Our target is an adhesin from Enterobacterales.

Target sequence: MKFLFFCLSFLMVSTSALAKQNNNLFSCTAKTGEKIRLYISNDHFVISINNDIIKSRNTAEEIKDSFKPISEYNDEYLEFNASDKYVSVGNFNQGDDSDDNPNNKLNISYLNDNKPSENYICTDDYENNISTLLLN

Starting minibinder: NLNEEVEFTEEEILRIAEEVAEELGIPFSKRVKRAIKRFSRFIEQEGPISETILRTLIGNVINFAAL

Computed backbone of the complex, before any changes:
């Protein structure tokens, strides 16, 4: 069945191209139920919390260059400014001698007023690929 | 003047963070100190800031690091 074989080949190629655009650096389900994702879009880091979007002020490359020297023992953790917010996300226990259980979480703090910070503590439903930023 | 915007050094930020941690009843652990050192690089990049806002942000970082 030579003709059928050619049709299947075309379908496989098409689906491969679409898969390359998803860059999942971090994801989790918060204990409070929110779905959290960190990815790169248009050269910026983006945090999504359900349908709410927070985009980094600087490009992802600028942010990576700024924080590489600090991350020797905590390469599953990322920080950036986003308009009027300070964002930090990832595993806070990596490199901690007293606790080797992961502690994946997200903080949003407000830079220009006294609003309370927002903390999202991840359940065991998480994926942390932030360390791949160091593979440059 | 706590409302005056000033540039803070890492040493000043760490001293303030120890004060804030004590006020919060949170140990100034290795993890908390690391979080404050990373945060101080952010404040340096932001430029001048009031001590009032800085203390609030430091409190947020300490509480978050302790979660």
């Amino acid at each position: 069945m030579k003709f059928l074989f050619f049709c299947l080949s075309f379908l496989m190629v098409s689906t491969s191209a679409l898969a390359k655009q998803n860059n999942n650096l971090f994801s989790c389900t918060a204990k409070t139920g929110e779905k959290i994702r960190l990815y790169i879009s248009n050269d910026h880091f983006v945090i999504s919390i359900n349908n709410d979007i927070i985009k980094s002020r600087n490009t992802a490359e600028e942010i990576k260059d700024s924080f590489k020297p600090i991350s020797e023992y905590n390469d599953e953790y990322l920080e950036f400014n986003a308009s009027d917010k300070y964002v930090s996300v990832g595993n806070f226990n990596q490199g901690d001698d007293s606790d080797d259980n992961p502690n994946n979480k997200l903080n949003i703090s407000y830079l220009n007023d006294n609003k309370p910070s927002e903390n999202y503590i991840c359940t065991d439903d998480y994926e942390n690929n932030i360390s791949t930023l160091l593979l440059n | 003047n706590l409302n005056e915007e000033v540039e803070f050094t890492e040493e000043e930020i760490l001293r303030i963070a120890e004060e804030v941690a004590e006020e919060l009843g949170i140990p100034f652990s290795k993890r908390v100190k690391r979080a404050i050192k990373r945060f101080s690089r952010f404040i340096e990049q932001e430029g001048p800031i009031s001590e009032t806002i800085l203390r609030t942000l430091i409190g947020n970082v300490i509480n978050f690091a302790a979660l």

Every structure and outcome here is a model's prediction, untested by experiment.

## Mutant 1: position 41

Relative to the starting design, our current lead, valine in place of Arg41 makes for a poorer predicted binder. Both side chains rest against the target's Ile70, though elsewhere the binder's Arg31 loses touch with target Phe92. The contacts don't clearly explain the drop, and we keep arginine.

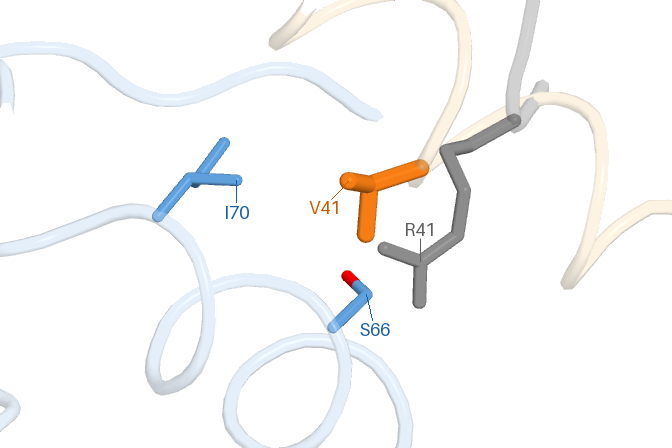
Valine (orange) in place of Arg41 (gray), with target Ser66 and Ile70 in blue. Each close-up shows one of several predicted models, with close polar atoms joined by dashes; some don't hold up in repeat predictions, and the text doesn't count them.

## Mutant 2: position 67

We build the next mutant from the current lead, with aspartate in place of Leu67, and it is predicted to bind far more weakly. This terminal leucine lies against the target's Lys105, Asn119 and Ile121. With aspartate, the model cannot place the binder reliably; a short, charged group probably suits that partly greasy patch poorly.

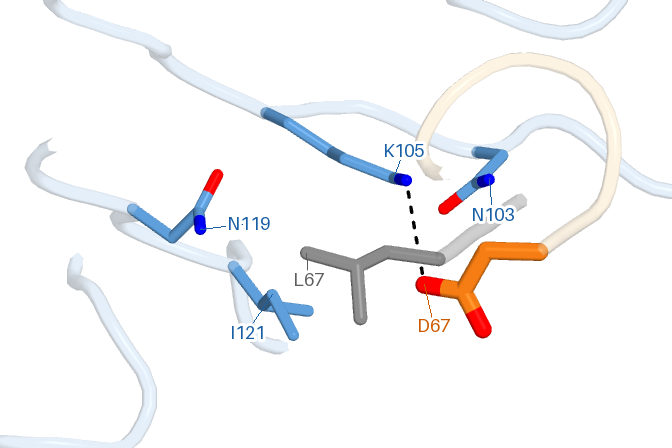
Aspartate in place of Leu67, with target Lys105, Asn119 and Ile121.

## Mutant 3: position 42

Versus the current lead, the mutant with arginine in place of Phe42 is expected to be much the weaker binder. From helix 2, the phenylalanine nestles among the target's Phe67, Phe80, Asn81 and Tyr86. Arginine yields no dependable complex, plausibly because it brings a charge into that aromatic cluster.

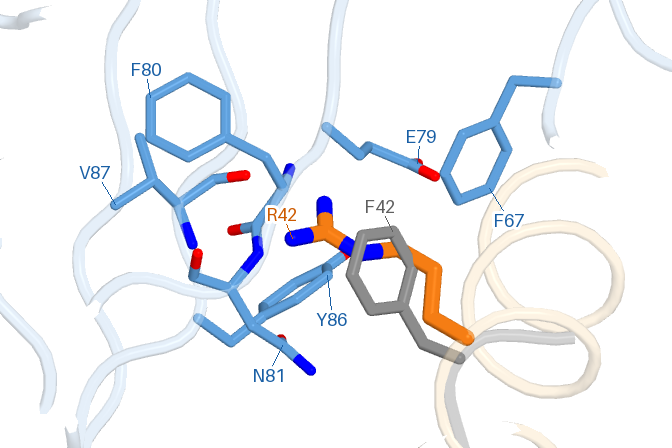
Arginine in place of Phe42, overlaid on the earlier pose, with target Phe67, Phe80, Asn81 and Tyr86.

## Mutant 4: positions 39, 57 and 67

Now take tryptophan in place of Phe39, phenylalanine in place of Leu57 and tyrosine in place of Leu67. The predicted effect on affinity is severely detrimental. The original residues touch the target's Tyr86, Leu111 and the Ile121 patch, respectively, while the mutant's placement is uncertain. Each swap adds bulk, so crowding is possible, but we can't blame any one.

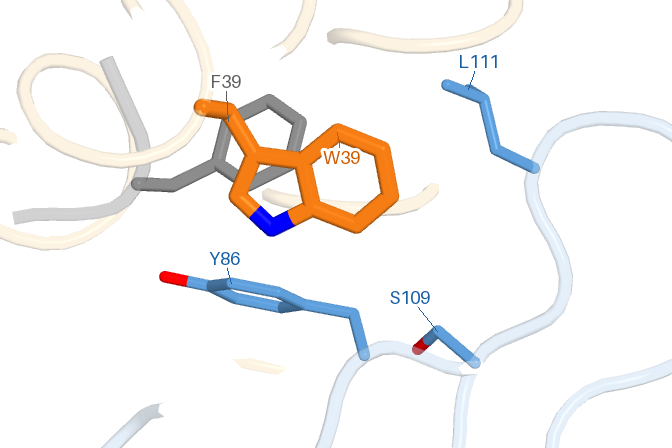
Tryptophan in place of Phe39, with target Tyr86, Ser109 and Leu111.

## Mutant 5: position 60

The model suggests that tyrosine in place of Asn60 leaves affinity far lower than before. On helix 3, the asparagine hydrogen-bonds to the target's Ser109 and sits against its Ser117. No convincing complex emerges with tyrosine, whose ring may be too large for the space beside those serines.

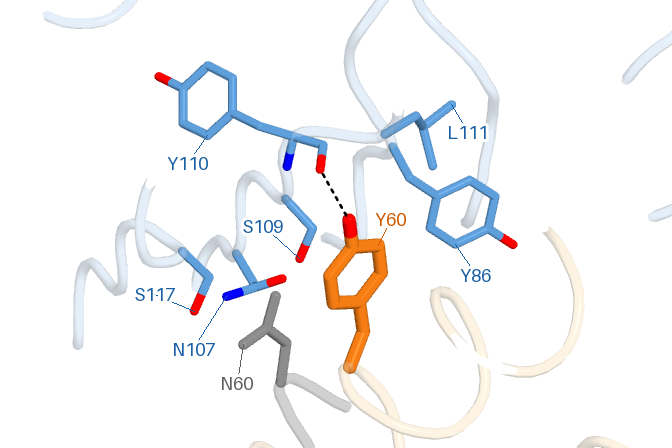
Tyrosine in place of Asn60, with target Asn107, Ser109 and Ser117.

## Mutant 6: positions 33, 56 and 60

Next we evaluate arginine in place of Lys33, lysine in place of Thr56 and aspartate in place of Asn60. This mutant is predicted to bind far more strongly than the current lead.

Position 33 has no lasting target contact either way. Where Thr56 hydrogen-bonds to the target's Asn114, the longer lysine lies along that residue and bonds to the backbone of target Tyr110 and Lys115; its amine is a natural partner for backbone carbonyls. Asp60 keeps asparagine's contacts and also packs against target Ser109. Elsewhere, binder Phe64 gains target Ser88, while binder Arg31 and Arg38 shed some contacts.

The helix 3 swaps look the likelier cause, but none of the three is isolated. All carry forward into the new lead.

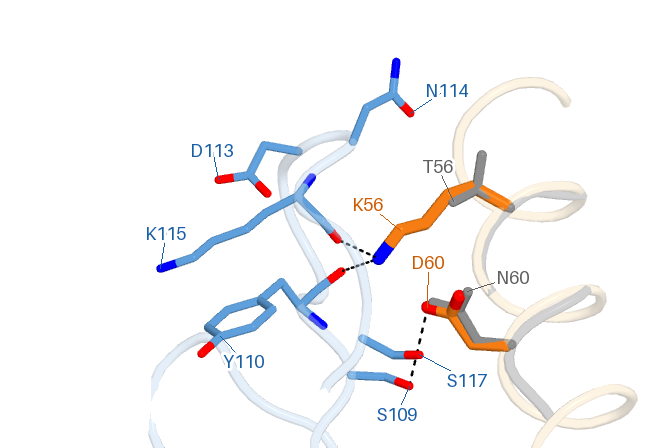
Aspartate in place of Asn60 and lysine in place of Thr56, with target Ser109, Tyr110, Asn114, Lys115 and Ser117.

## Mutant 7: positions 57, 60 and 67

Relative to the current lead, isoleucine in place of Leu57, asparagine in place of Asp60 and methionine in place of Leu67 make a much poorer predicted binder. The lead's contacts around target Leu111, Ser109 and Ile121 give way to an uncertain arrangement. These are mild swaps, so exact shape or charge seems to matter somewhere among them.

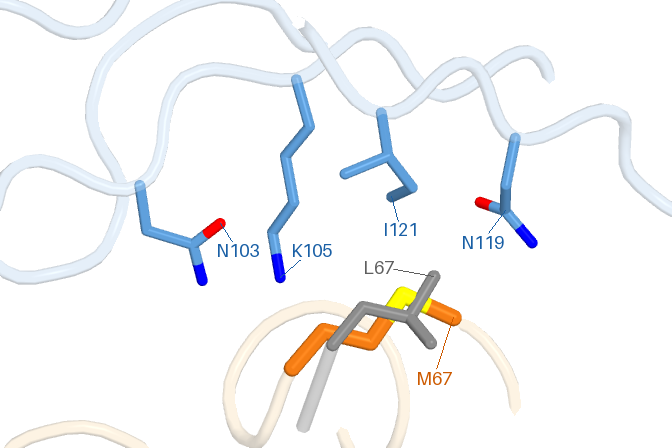
Methionine in place of Leu67, with target Asn103, Lys105, Asn119 and Ile121.

## Mutant 8: positions 42, 46 and 60

Built from the current lead, this mutant has tryptophan in place of Phe42, aspartate in place of Glu46 and isoleucine in place of Asp60. Its computed binding is far weaker, with no trustworthy geometry. Tryptophan may overfill the aromatic cluster, aspartate may fall short of Glu46's salt bridge to target Arg57, and isoleucine's side chain cannot hydrogen-bond to target Ser109. Any of these could contribute.

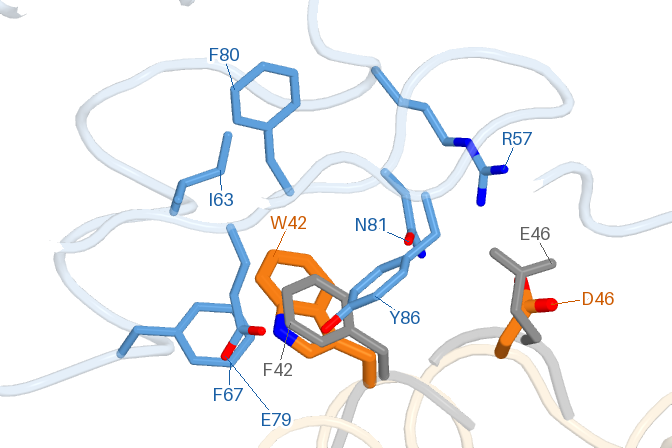
Tryptophan in place of Phe42 and aspartate in place of Glu46, overlaid on the earlier pose, with target Arg57, Phe67, Asn81 and Tyr86.

## Mutant 9: position 42

Versus the current lead, the mutant with alanine in place of Phe42 is expected to bind far more weakly. Alanine still touches the target's Glu79 and Tyr86, but no longer reaches its Phe67, Phe80 or Asn81. Together with the arginine result, this suggests the site needs both bulk and nonpolar character.

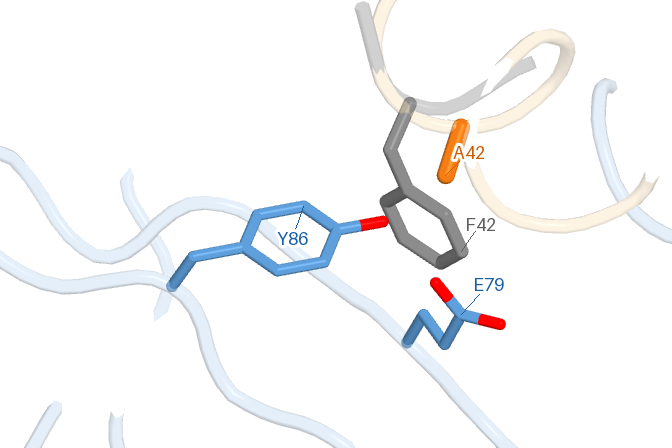
Alanine in place of Phe42, the old binder overlaid on the new pose, with target Glu79 and Tyr86.

## Mutant 10: positions 56, 60 and 67

Consider arginine in place of Lys56, arginine in place of Asp60 and alanine in place of Leu67. The modelled effect on affinity is strongly detrimental, and we get no reliable contacts to inspect. A bulky positive group beside target Ser109, less packing on target Ile121, or disruption of lysine's bonds to the target backbone could each be responsible.

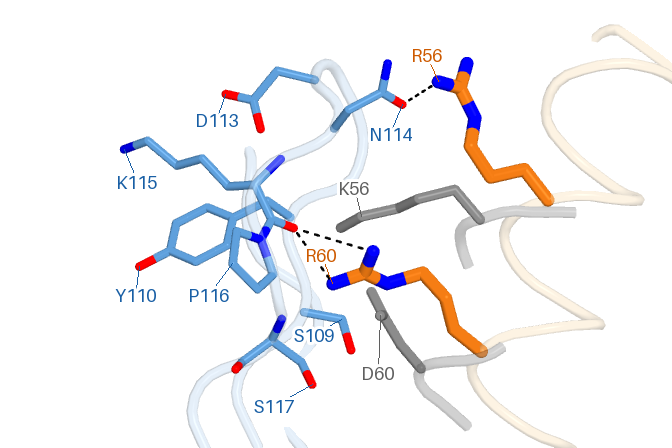
Arginines in place of Asp60 and Lys56, with target Ser109, Tyr110, Lys115 and Ser117.

## Mutant 11: positions 46, 60 and 67

The model suggests that lysine in place of Glu46, asparagine in place of Asp60 and alanine in place of Leu67 leave affinity much lower. The docking is unresolved. Lysine could turn the attraction to target Arg57 into repulsion, although both other swaps also appear in earlier poor performers.

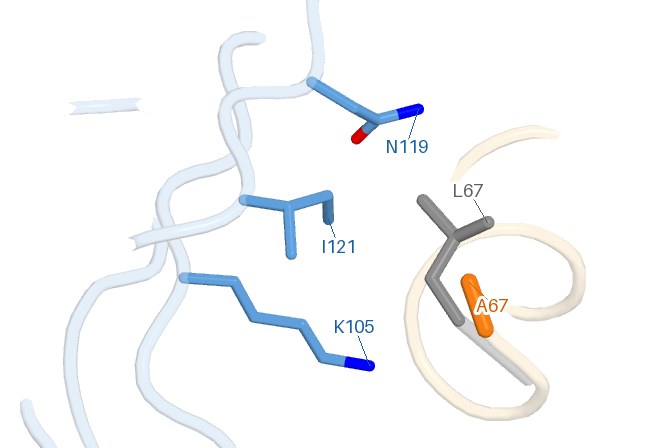
Alanine in place of Leu67, overlaid on the earlier pose, with target Lys105, Asn119 and Ile121.

## Mutant 12: position 56

We evaluate histidine in place of Lys56, and predicted binding is weaker than the current lead's. Lysine's bonds to the backbone of target Tyr110 and Lys115 disappear, and histidine only grazes that region. It probably lacks the reach and the dependable positive charge, so lysine stays.

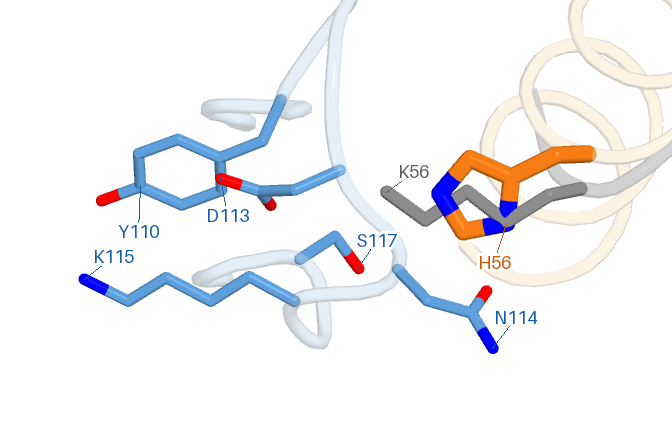
Histidine in place of Lys56, with target Tyr110, Asp113, Asn114 and Lys115.

## Mutant 13: positions 45, 53 and 56

Relative to the current lead, glutamate in place of Gln45, leucine in place of Ile53 and asparagine in place of Lys56 give a poorer modelled binder. Position 45 trades a hydrogen bond to target Asn81 for a faint brush with Ser66, and position 53 shifts from target Asp113 to Leu111. Asn56 loses the backbone bonds and hardly reaches target Asn114. That echoes histidine, but we can't separate the three effects.

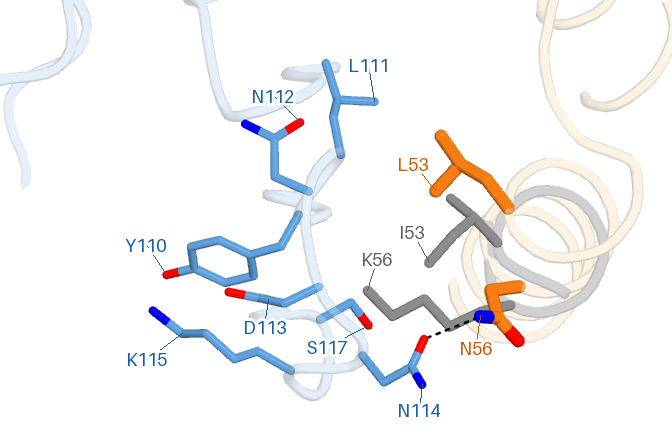
Asparagine in place of Lys56 and leucine in place of Ile53, with target Tyr110, Leu111, Asp113 and Asn114.

## Mutant 14: position 65

From the current lead we build a mutant with lysine in place of Ala65, and it is the stronger predicted binder. Near the end of helix 3, alanine only skims the target's Lys105. Lysine reaches target Phe92, plausibly laying its hydrocarbon stem against the ring, and binder Arg38 regains target Ile70. This becomes the current lead.

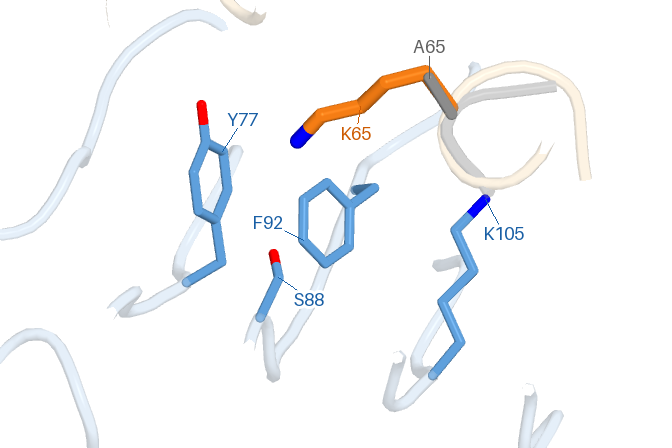
Lysine in place of Ala65, with target Tyr77, Phe92 and Lys105.

## Mutant 15: position 64

Versus the current lead, isoleucine in place of Phe64 is expected to give a far weaker binder. Isoleucine keeps target Phe92 and Asn107 and the backbone hydrogen bond to target Lys105, but loses the ring's packing against target Ser88, Lys105 and Leu106. Binder Phe42 and Asp60 lose some packing too. Apparently hydrophobicity alone can't replace a broad, flat ring.

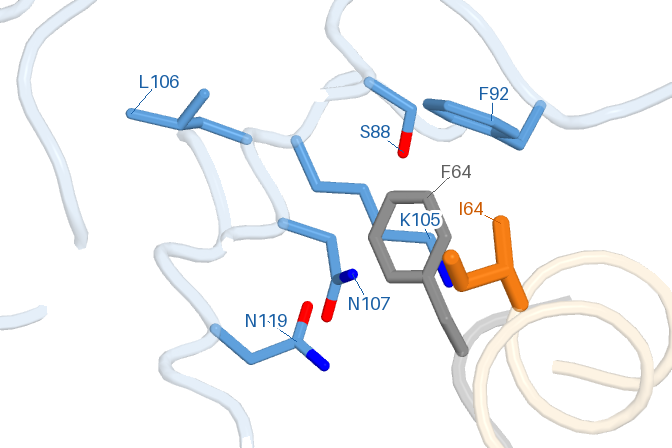
Isoleucine in place of Phe64, with target Ser88, Phe92, Lys105, Leu106 and Asn107.

## Mutant 16: position 31

With glutamine in place of Arg31, essentially no effect on affinity is expected. This helix 2 arginine forms a salt bridge with target Asp75 and bonds to the backbone of target Asn93; glutamine holds no steady contact. New hydrogen bonds from binder Arg34 to the target's Tyr77 and Ile70 backbone may compensate. The lead keeps Arg31.

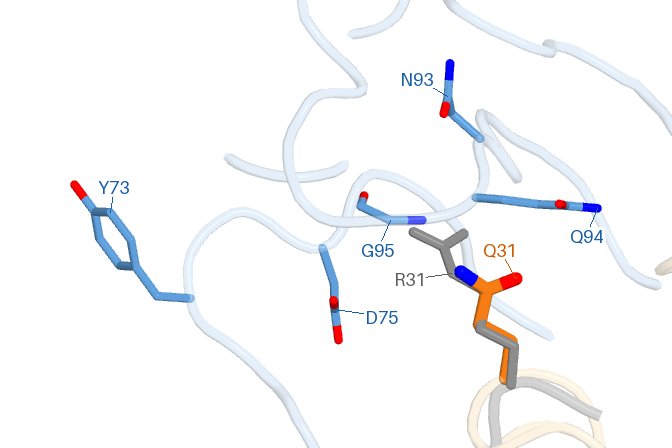
Glutamine in place of Arg31, with target Asp75 and Asn93.

## Mutant 17: position 45

The model suggests that glutamate in place of Gln45, now on its own, leaves affinity higher than before. This helix 2 position gives up packing on target Phe67, keeps its hydrogen bond to target Asn81 and adds one to target Asn58. A carboxylate can accept bonds from both amides, which may explain the gain. We carry it forward, and notice that a swap from a losing combination can help in another setting.

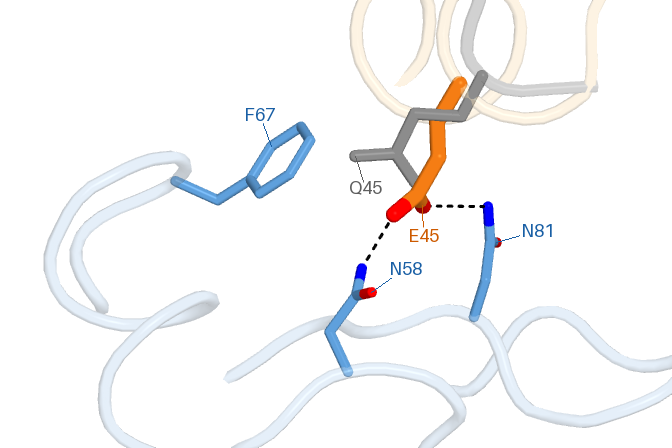
Glutamate in place of Gln45, with target Asn58, Phe67 and Asn81.

## Mutant 18: positions 42, 60 and 67

We evaluate serine in place of Phe42, serine in place of Asp60 and glutamate in place of Leu67. Predicted binding is far weaker than the current lead's, and no credible complex emerges. Polar groups replace the nonpolar partners of the target's aromatic cluster and Ile121, a likely cost, though shortening the partner of target Ser109 may also matter.

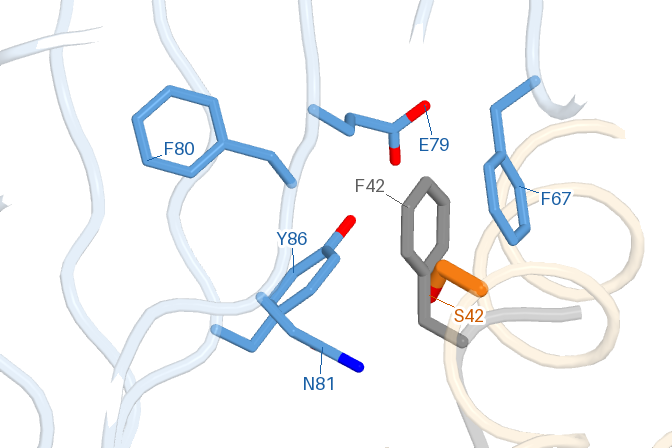
Serine in place of Phe42, overlaid on the earlier pose, with target Phe67, Phe80 and Tyr86.

## Mutant 19: position 57

Relative to the current lead, histidine in place of Leu57 makes a much poorer predicted binder. From helix 3, leucine presses against the target's Ser109 and Leu111; with histidine, the binder's position is in doubt. A rigid, polar ring probably makes a poor neighbor for that target leucine.

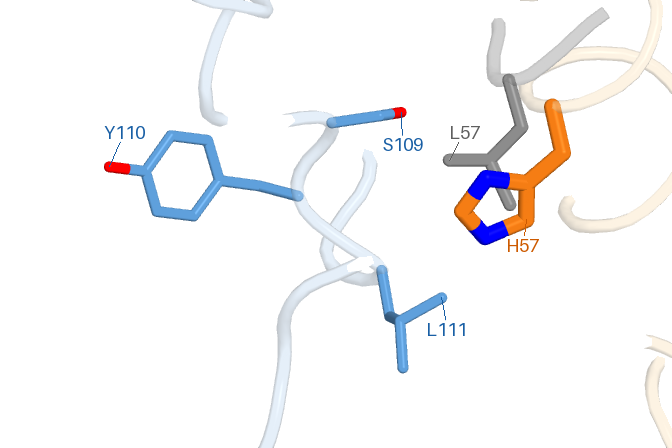
Histidine in place of Leu57, with target Ser109, Tyr110 and Leu111.

## What the predictions favor

The best design overall is mutant 17: NLNEEVEFTEEEILRIAEEVAEELGIPFSKRVRRAIKRFSRFIEEEGPISETILRKLIGDVINFKAL

It carries Arg33, Glu45, Lys56, Asp60 and Lys65, has a confidently modelled interface, and is predicted to bind far better than the start.

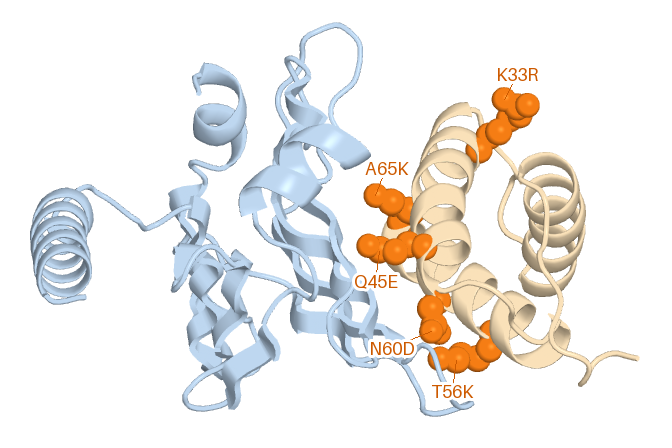
The final complex, with the target pale blue, the binder pale orange and side chains that differ from the start as orange spheres.

The predictions favor nonpolar anchors of particular shapes: Phe42 in the target's aromatic cluster, Phe64 against target Phe92 and the Lys105 to Asn107 strand, Leu57 on target Leu111, and Leu67 on target Ile121.

Around these, they favor polar side chains with the reach to meet their partners: glutamate at 45 for target Asn58 and Asn81, lysine at 56 for the backbone of target Tyr110 and Lys115, and lysine at 65 for target Phe92. Arginine also fares better than valine at 41. Aspartate at 60 beside target Ser109 and glutamate at 46 opposite target Arg57 look worth keeping, though that evidence comes from combined swaps.

What the predictions discourage is shrinking either anchoring phenylalanine, putting polar or charged groups in place of the anchors, shortening the side chain at 56, or adding bulk at 60.